Designing a minibinder against an HxlR family transcriptional regulator

Our target is an HxlR family transcriptional regulator from Pseudomonadota.

Target sequence: MVPAKTENTNTKNAQGAFVHGRPYTKTPSGPLFTPCAPHSVLARLGDKWTILVISHLAVAPGHRLRFTVLKAGIEGITQRMLTLTLRNLERDGLLRRYQYPEVPARVEYELTDMGASMLPALEGFTLWIHENWRRIEGNRRDYDEAALEG

Starting binder sequence: NPEDEERQEIIEYILQAALFAARRGDEYGLEEAMKQLQKYTREVKKKDPDALKRLDKAEILKAAREVLRAVKKQGLNNEGAVRDFIDFIERN

Structure prediction before any mutation:
């Protein structure tokens, strides 16, 4: 016999979402909720250095910056990490590399049309972060205080 | 010289990023941009004490004052940081 129904606050339902301690009953549309096949692309877009590089290029005139300007603008990034991030973005077709015959060598990176086409989606995500980051910090403090008491 | 041109470009870019943040009311992004800017310009002076004197200060100050105007218009709390940078450039 199936037990009498109780309110389920933490169990994932068939729709895969949970809101305010109650099952979210409506399935969002779009590829994200039809098993996400391109995991390697999704993992790359979740990388903070990727997001920061794209964001800095987006703000720049012509969506184009010199390597050294990018490195100076992104707090905490090492040359190795920036080089790797840029290589991966170039490999994915999201940006284009230009090298000039100068001493020392001048290298610039520019968002491709494909790279620029993702900016509205990134802006939506970063806007959510901007609107919620203070609340997130408050939640973290509450969690950390509760953990110290346990 | 090419090194001074690079320094000018970096400073102007970080100020442009700061202005973008200020116009959107992004206090956090503006604070981070101003920290980066202060860190960078102090490193430049440490490495070459005369480097800042060779830069186009008028252009840098024009950009920084544009940031200050945006901060005031938006009512952001970053005014002191922007003024400190302006003062630093004027004295160096």
């Amino acid at each position: 016999m199936v037990p009498a129904k109780t309110e389920n606050t933490n169990t994932k339902n068939a729709q895969g979402a949970f809101v305010h301690g109650r099952p979210y009953t409506k399935t969002p549309s779009g590829p994200l909720f039809t098993p996400c096949a391109p995991h390697s692309v999704l993992a790359r877009l979740g990388d903070k250095w990727t997001i920061l590089v794209i964001s800095h290029l987006a703000v720049a005139p012509g969506h184009r910056l010199r390597f050294t300007v990018l490195k100076a603008g992104i707090e905490g990034i090492t040359q190795r990490m920036l080089t790797l991030t840029l290589r991966n973005l170039e490999r994915d077709g999201l940006l284009r590399r230009y090298q000039y015959p100068e001493v020392p060598a001048r290298v610039e990176y520019e968002l491709t049309d494909m790279g620029a086409s993702m900016l509205p989606a990134l802006e939506g995500f970063t806007l959510w972060i901007h609107e919620n980051w203070r609340r997130i910090e408050g939640n973290r403090r509450d969690y950390d205080e509760a953990a110290l008491e346990g | 010289n090419p090194e001074d041109e690079e320094r000018q470009e970096i400073i102007e870019y970080i100020l442009q990023a700061a202005l973008f943040a200020a116009r959107r009311g992004d206090e956090y992004g503006l604070e981070e941009a101003m920290k980066q800017l202060q860190k960078y310009t102090r490193e430049v002076k440490k490495k070459d004490p005369d480097a800042l004197k060779r830069l186009d200060k008028a252009e840098i100050l024009k950009a920084a004052r544009e940031v200050l105007r945006a901060v005031k218009k938006q009512g952001l709390n970053n005014e002191g940081a922007v003024r400190d940078f302006i003062d630093f450039i004027e004295r160096n």

Every structure and outcome here is predicted by computer, and none is measured at the bench.

Trial 1. We begin with Y13H, in the binder's first helix. The tyrosine hydrogen-bonds to the side chain and backbone of target H56, and rests against H56, A60, L65 and V69. The predicted effect is positive, so this variant becomes the reference, the design we build on and compare against. Histidine keeps the side-chain hydrogen bond and the contacts with H56, L65 and V69. It gives up the backbone bond and A60, while binder Q16 loses its hold on target V59 and P61. Lost contacts hardly explain a gain, but perhaps the smaller ring fits this site more comfortably.

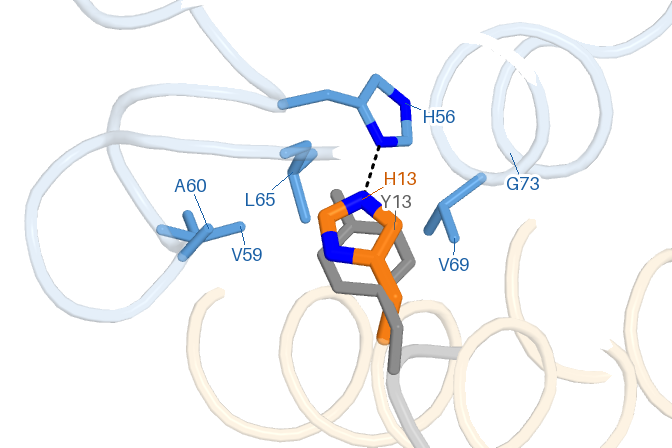
Y13H is shown near target H56, L65 and V69, with the old side chain in gray, the new one in orange and target residues in blue. Each close-up shows one of several predicted models, with close polar atoms joined by dashes; a bond that most other predictions lack is treated as absent in the text.

Trial 2. Next door we try I14L, where the isoleucine only grazes target A72. Predicted affinity is about level, and we keep the reference. Leucine brushes target G73 instead. Elsewhere, binder Q36 loses its contacts with A72 and G73, and binder E32 comes near the similarly charged target E75. Position 14 seems too peripheral for this change of shape to matter much.

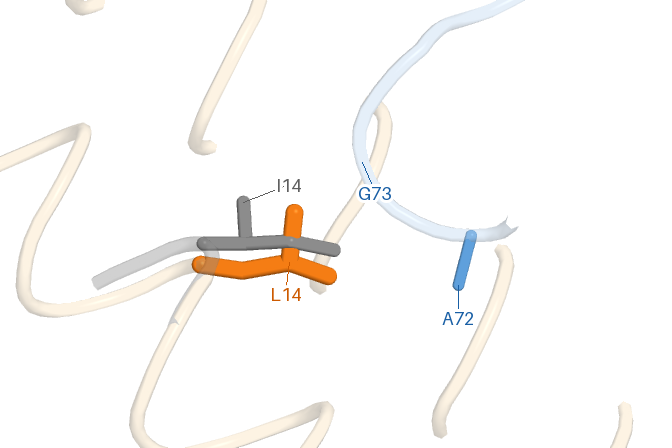
I14L is shown beside target A72 and G73.

Trial 3. Now take I10V+H13Y+Q16A, all in the first helix. I10 lies against target V69 and A72, H13 hydrogen-bonds to target H56, and Q16 just reaches target V59. This variant comes out far behind in the prediction. Its placement on the target is too uncertain for us to read new contacts. Trimming two side chains while enlarging the one between them may spoil the helix's fit, but we cannot divide the blame from this trial.

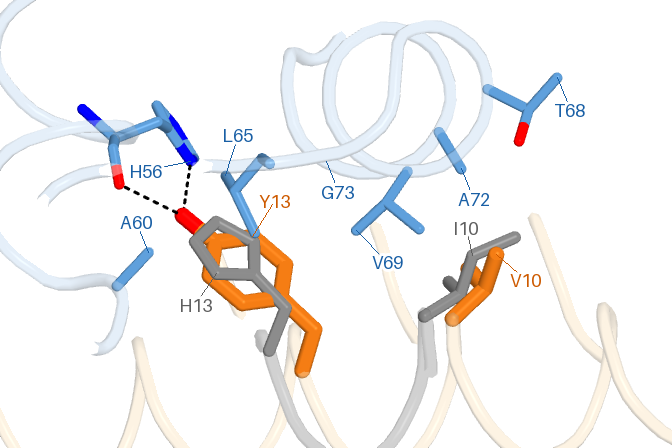
H13Y and I10V appear with target H56, L65, V69 and A72.

Trial 4. Q16R replaces that same glutamine, with its faint contact to target V59. Predicted affinity rises, and R16 joins H13 in the reference. The arginine lies against P61, in a target loop. No salt bridge appears, so the benefit plausibly comes from a longer side chain reaching the proline ring.

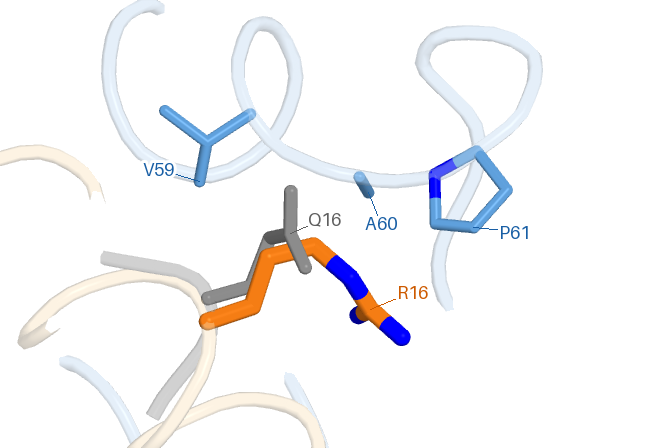
Q16R is shown with target V59, A60 and P61.

Trial 5. With H13M, we exchange the ring that hydrogen-bonds to target H56 and touches L65 and V69 for a flexible, nonpolar chain. The result is expected to be a much weaker binder, so histidine stays. No reliable bound arrangement emerges. Methionine can reproduce neither the flat shape of histidine nor its hydrogen bonding, which suggests that hydrophobicity alone is not enough here.

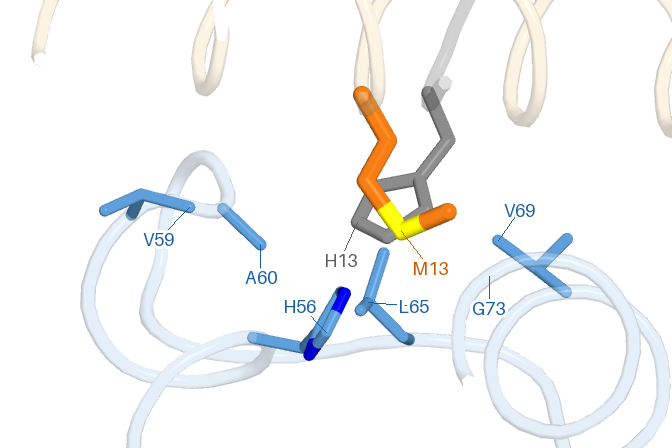
H13M is shown among target H56, A60, L65 and V69.

Trial 6. We move to the second helix for K46A, at a lysine with no lasting contact to the target. The prediction is essentially unchanged, and so we retain the lysine. Alanine makes no lasting contact either, which probably explains the indifference.

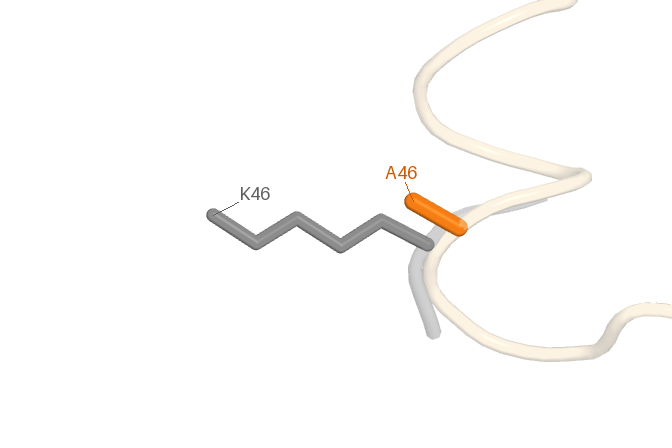
K46A is shown with no target residue close enough to draw.

Trial 7. I86M sits in the fifth helix, where the isoleucine does not steadily engage the target. The predicted effect is neutral, and the reference stands. Methionine also stays out of the interface, and the binder apparently accommodates either hydrophobic side chain.

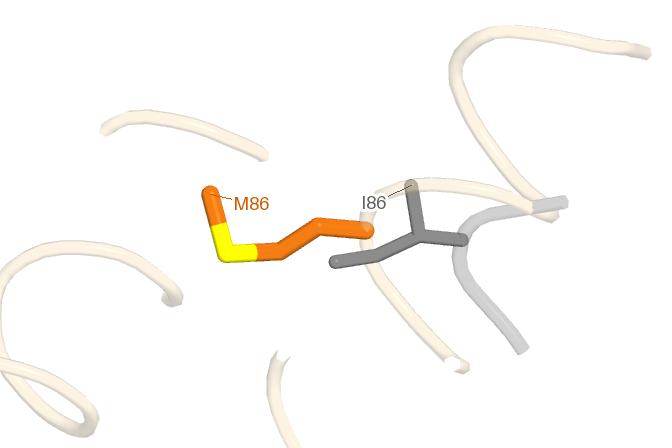
I86M appears without any nearby target residue.

Trial 8. H13Y restores the original tyrosine, this time with R16 present. The histidine it replaces is nestled against target H56, L65 and V69. Predicted affinity falls sharply, and we keep H13. Yet tyrosine preserves those contacts and regains the hydrogen bond to the H56 backbone, while binder E9 picks up target V69. The contacts do not explain the drop. The direction does agree with trial 1, and the larger ring may carry a cost in fit that its extra hydrogen bond cannot repay.

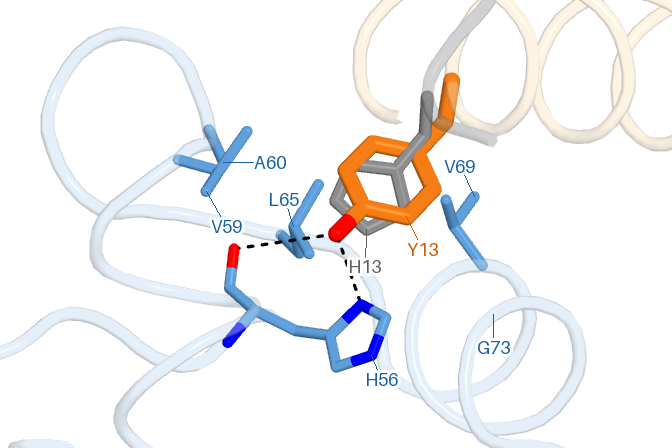
H13Y is shown with target H56, L65 and V69.

Trial 9. E9K reverses a charge in the first helix, where the glutamate forms a salt bridge with target R66. The predicted effect is negative, and the substitution is dropped. Lysine now puts a positive charge close to that arginine. Trading attraction for repulsion is the likely cost.

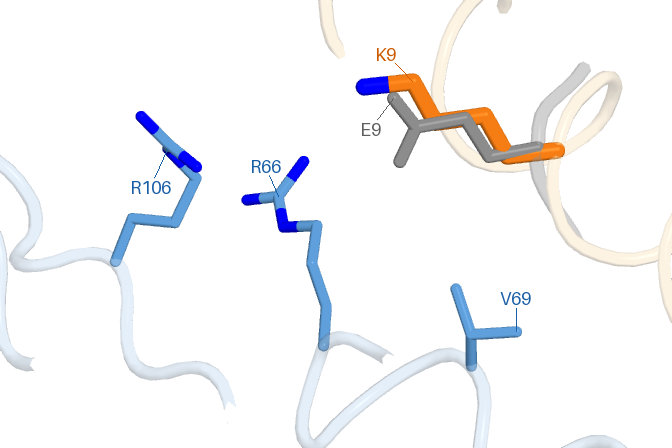
E9K is shown near target R66, V69 and R106.

Trial 10. Consider I14L+R16A+R65N. Binder I14 skims target A72, R16 leans on target P61, and binder R65, in the fourth helix, has no regular partner on the target. The combination comes out behind in the prediction and is set aside. L14 and A16 only brush target G73 and V59, respectively, and N65 remains unengaged. Binder Q36 also loses a hydrogen bond to the G73 backbone. Losing the P61 contact is a reasonable suspect given trial 4, although R16A is not tested alone.

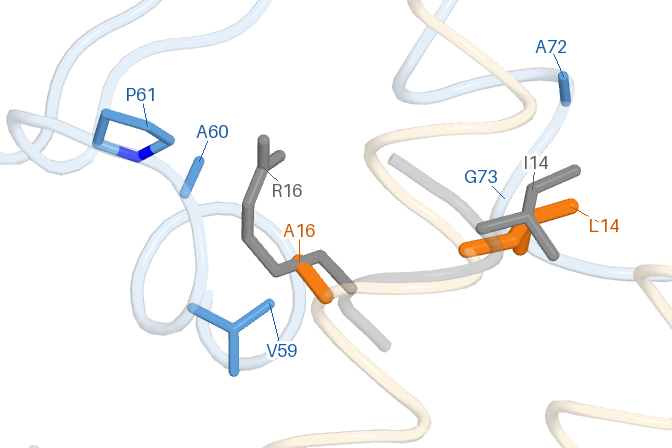
R16A and I14L appear with target V59, P61, A72 and G73.

Trial 11. H13W+R16L+F20Y changes a stripe along the first helix, where H13 meets target H56, L65 and V69, R16 meets P61, and F20 meets V59. We see a large fall in predicted affinity, and the reference holds. The variant has no dependable position on the target, so its contacts are unknown. Tryptophan may be too bulky for position 13, but either of the other substitutions could contribute.

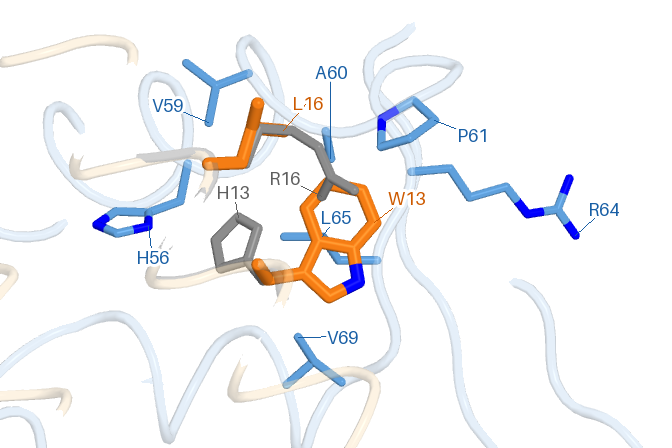
H13W and R16L, with the variant laid onto the earlier design's pose, are shown near target H56, V59, P61 and L65.

Trial 12. R16K keeps the positive charge of the arginine that rests on target P61. The lysine version is expected to be a weaker binder, so we stay with arginine. Lysine still reaches P61, and binder E9 gains a contact with target V69, so no missing contact accounts for this. My inference is that arginine's broad, flat end covers the proline better than lysine's narrow tip does.

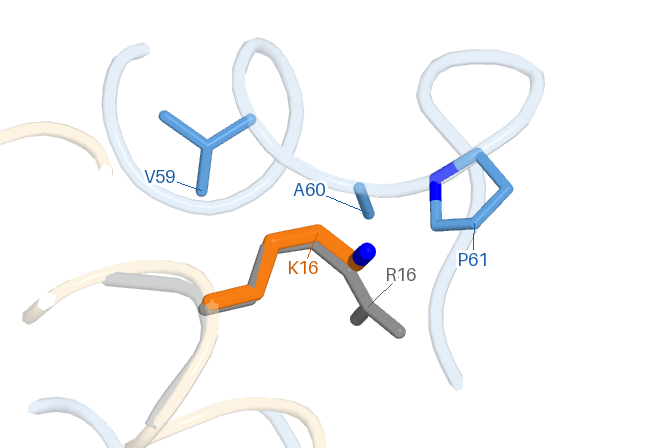
R16K is shown beside target V59, A60 and P61.

Trial 13. E9L+E32K+A58P spans the first, second and fourth helices. E9 holds the salt bridge to target R66, while E32 and A58 have no consistent target contact. This variant comes out ahead in the prediction, and all three substitutions enter the reference. L9 lies against R66, K32 forms a salt bridge with target E75, and P58 stays out of the interface. Leucine may suit the hydrocarbon part of R66 without the repulsion lysine brought, and K32 complements a negative charge on the target. Both are plausible, but no substitution here is isolated, so the credit goes to the set.

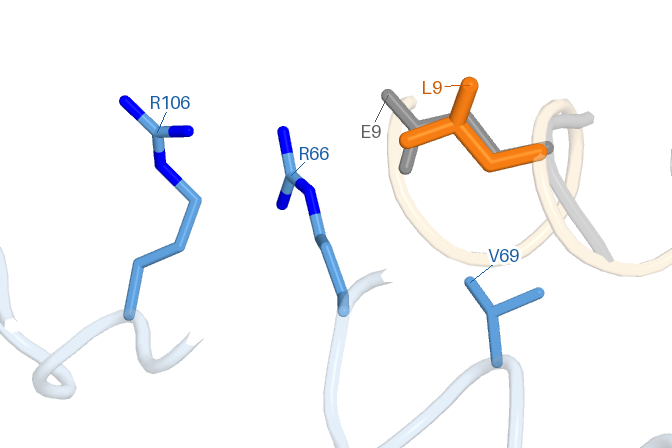
E9L is shown with target R66, V69 and R106.

Trial 14. A17V enlarges a first-helix alanine that makes no persistent contact with the target. Predicted affinity rises, and we carry V17 into the reference. Valine lightly touches target H56 and V59, which binder H13 and F20 already contact. It may fill a little space between them, though such faint contacts make that explanation tentative.

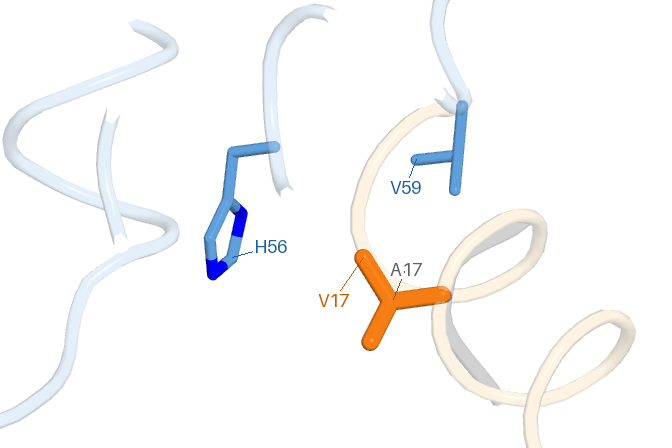
A17V is shown next to target H56 and V59.

Trial 15. We try I86M on the updated reference, where this fifth-helix isoleucine still has no stable target contact. The variant comes out about even in the prediction, and we leave I86 in place. As in trial 7, methionine finds no partner, presumably because the position is too far from the target.

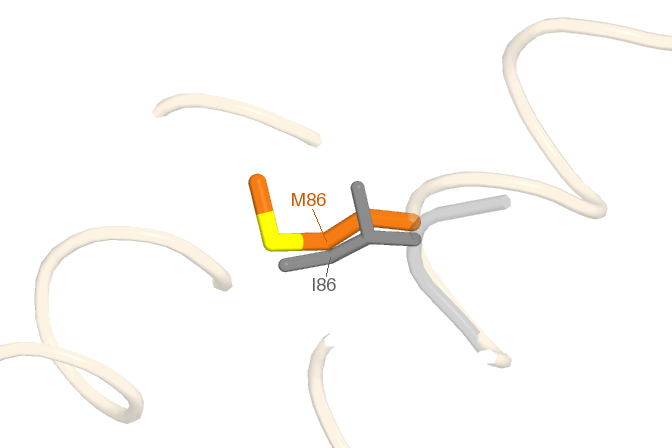
I86M is shown with no target residue within drawing distance.

The best design overall is the one from trial 14, carrying E9L+Y13H+Q16R+A17V+E32K+A58P. It is expected to be a much stronger binder than the starting design, and its interface is predicted with confidence.

Final binder sequence: NPEDEERQLIIEHILRVALFAARRGDEYGLEKAMKQLQKYTREVKKKDPDALKRLDKPEILKAAREVLRAVKKQGLNNEGAVRDFIDFIERN

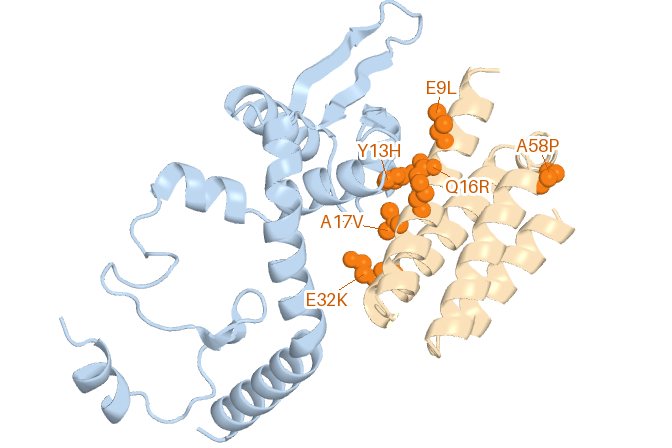
The whole final complex shows the target in pale blue, the binder in pale orange and the side chains that differ from the start as orange spheres.

So what does this target want from a binder? The predictions favor an interface carried mainly by the first helix, with histidine at position 13 hydrogen-bonding to target H56 and fitting against L65 and V69. They favor arginine at 16 against target P61, and valine over alanine at 17. They also favor leucine at 9 beside target R66 and lysine at 32 opposite target E75, though we see those only together with proline at 58.

Other binder residues complete the modelled interface, without having been tested individually. Nonpolar I10 meets target V69 and A72, while aromatic F20 and Y28 meet target V59 and W133, respectively. Acidic E5 pairs with target R66, and hydrogen bonds run from E6 to target T68, from D26 to target H130, and from Q36 to the target backbone at A72 and G73.

The predictions argue against tyrosine or methionine at 13, lysine or glutamine at 16, and a positive charge at 9. Combinations that put tryptophan at 13 or alanine at 16 also fall behind, and the single substitutions at 14, 46 and 86 make little difference. Above all, position 13 suggests that how a side chain fits can matter more than how many contacts it makes.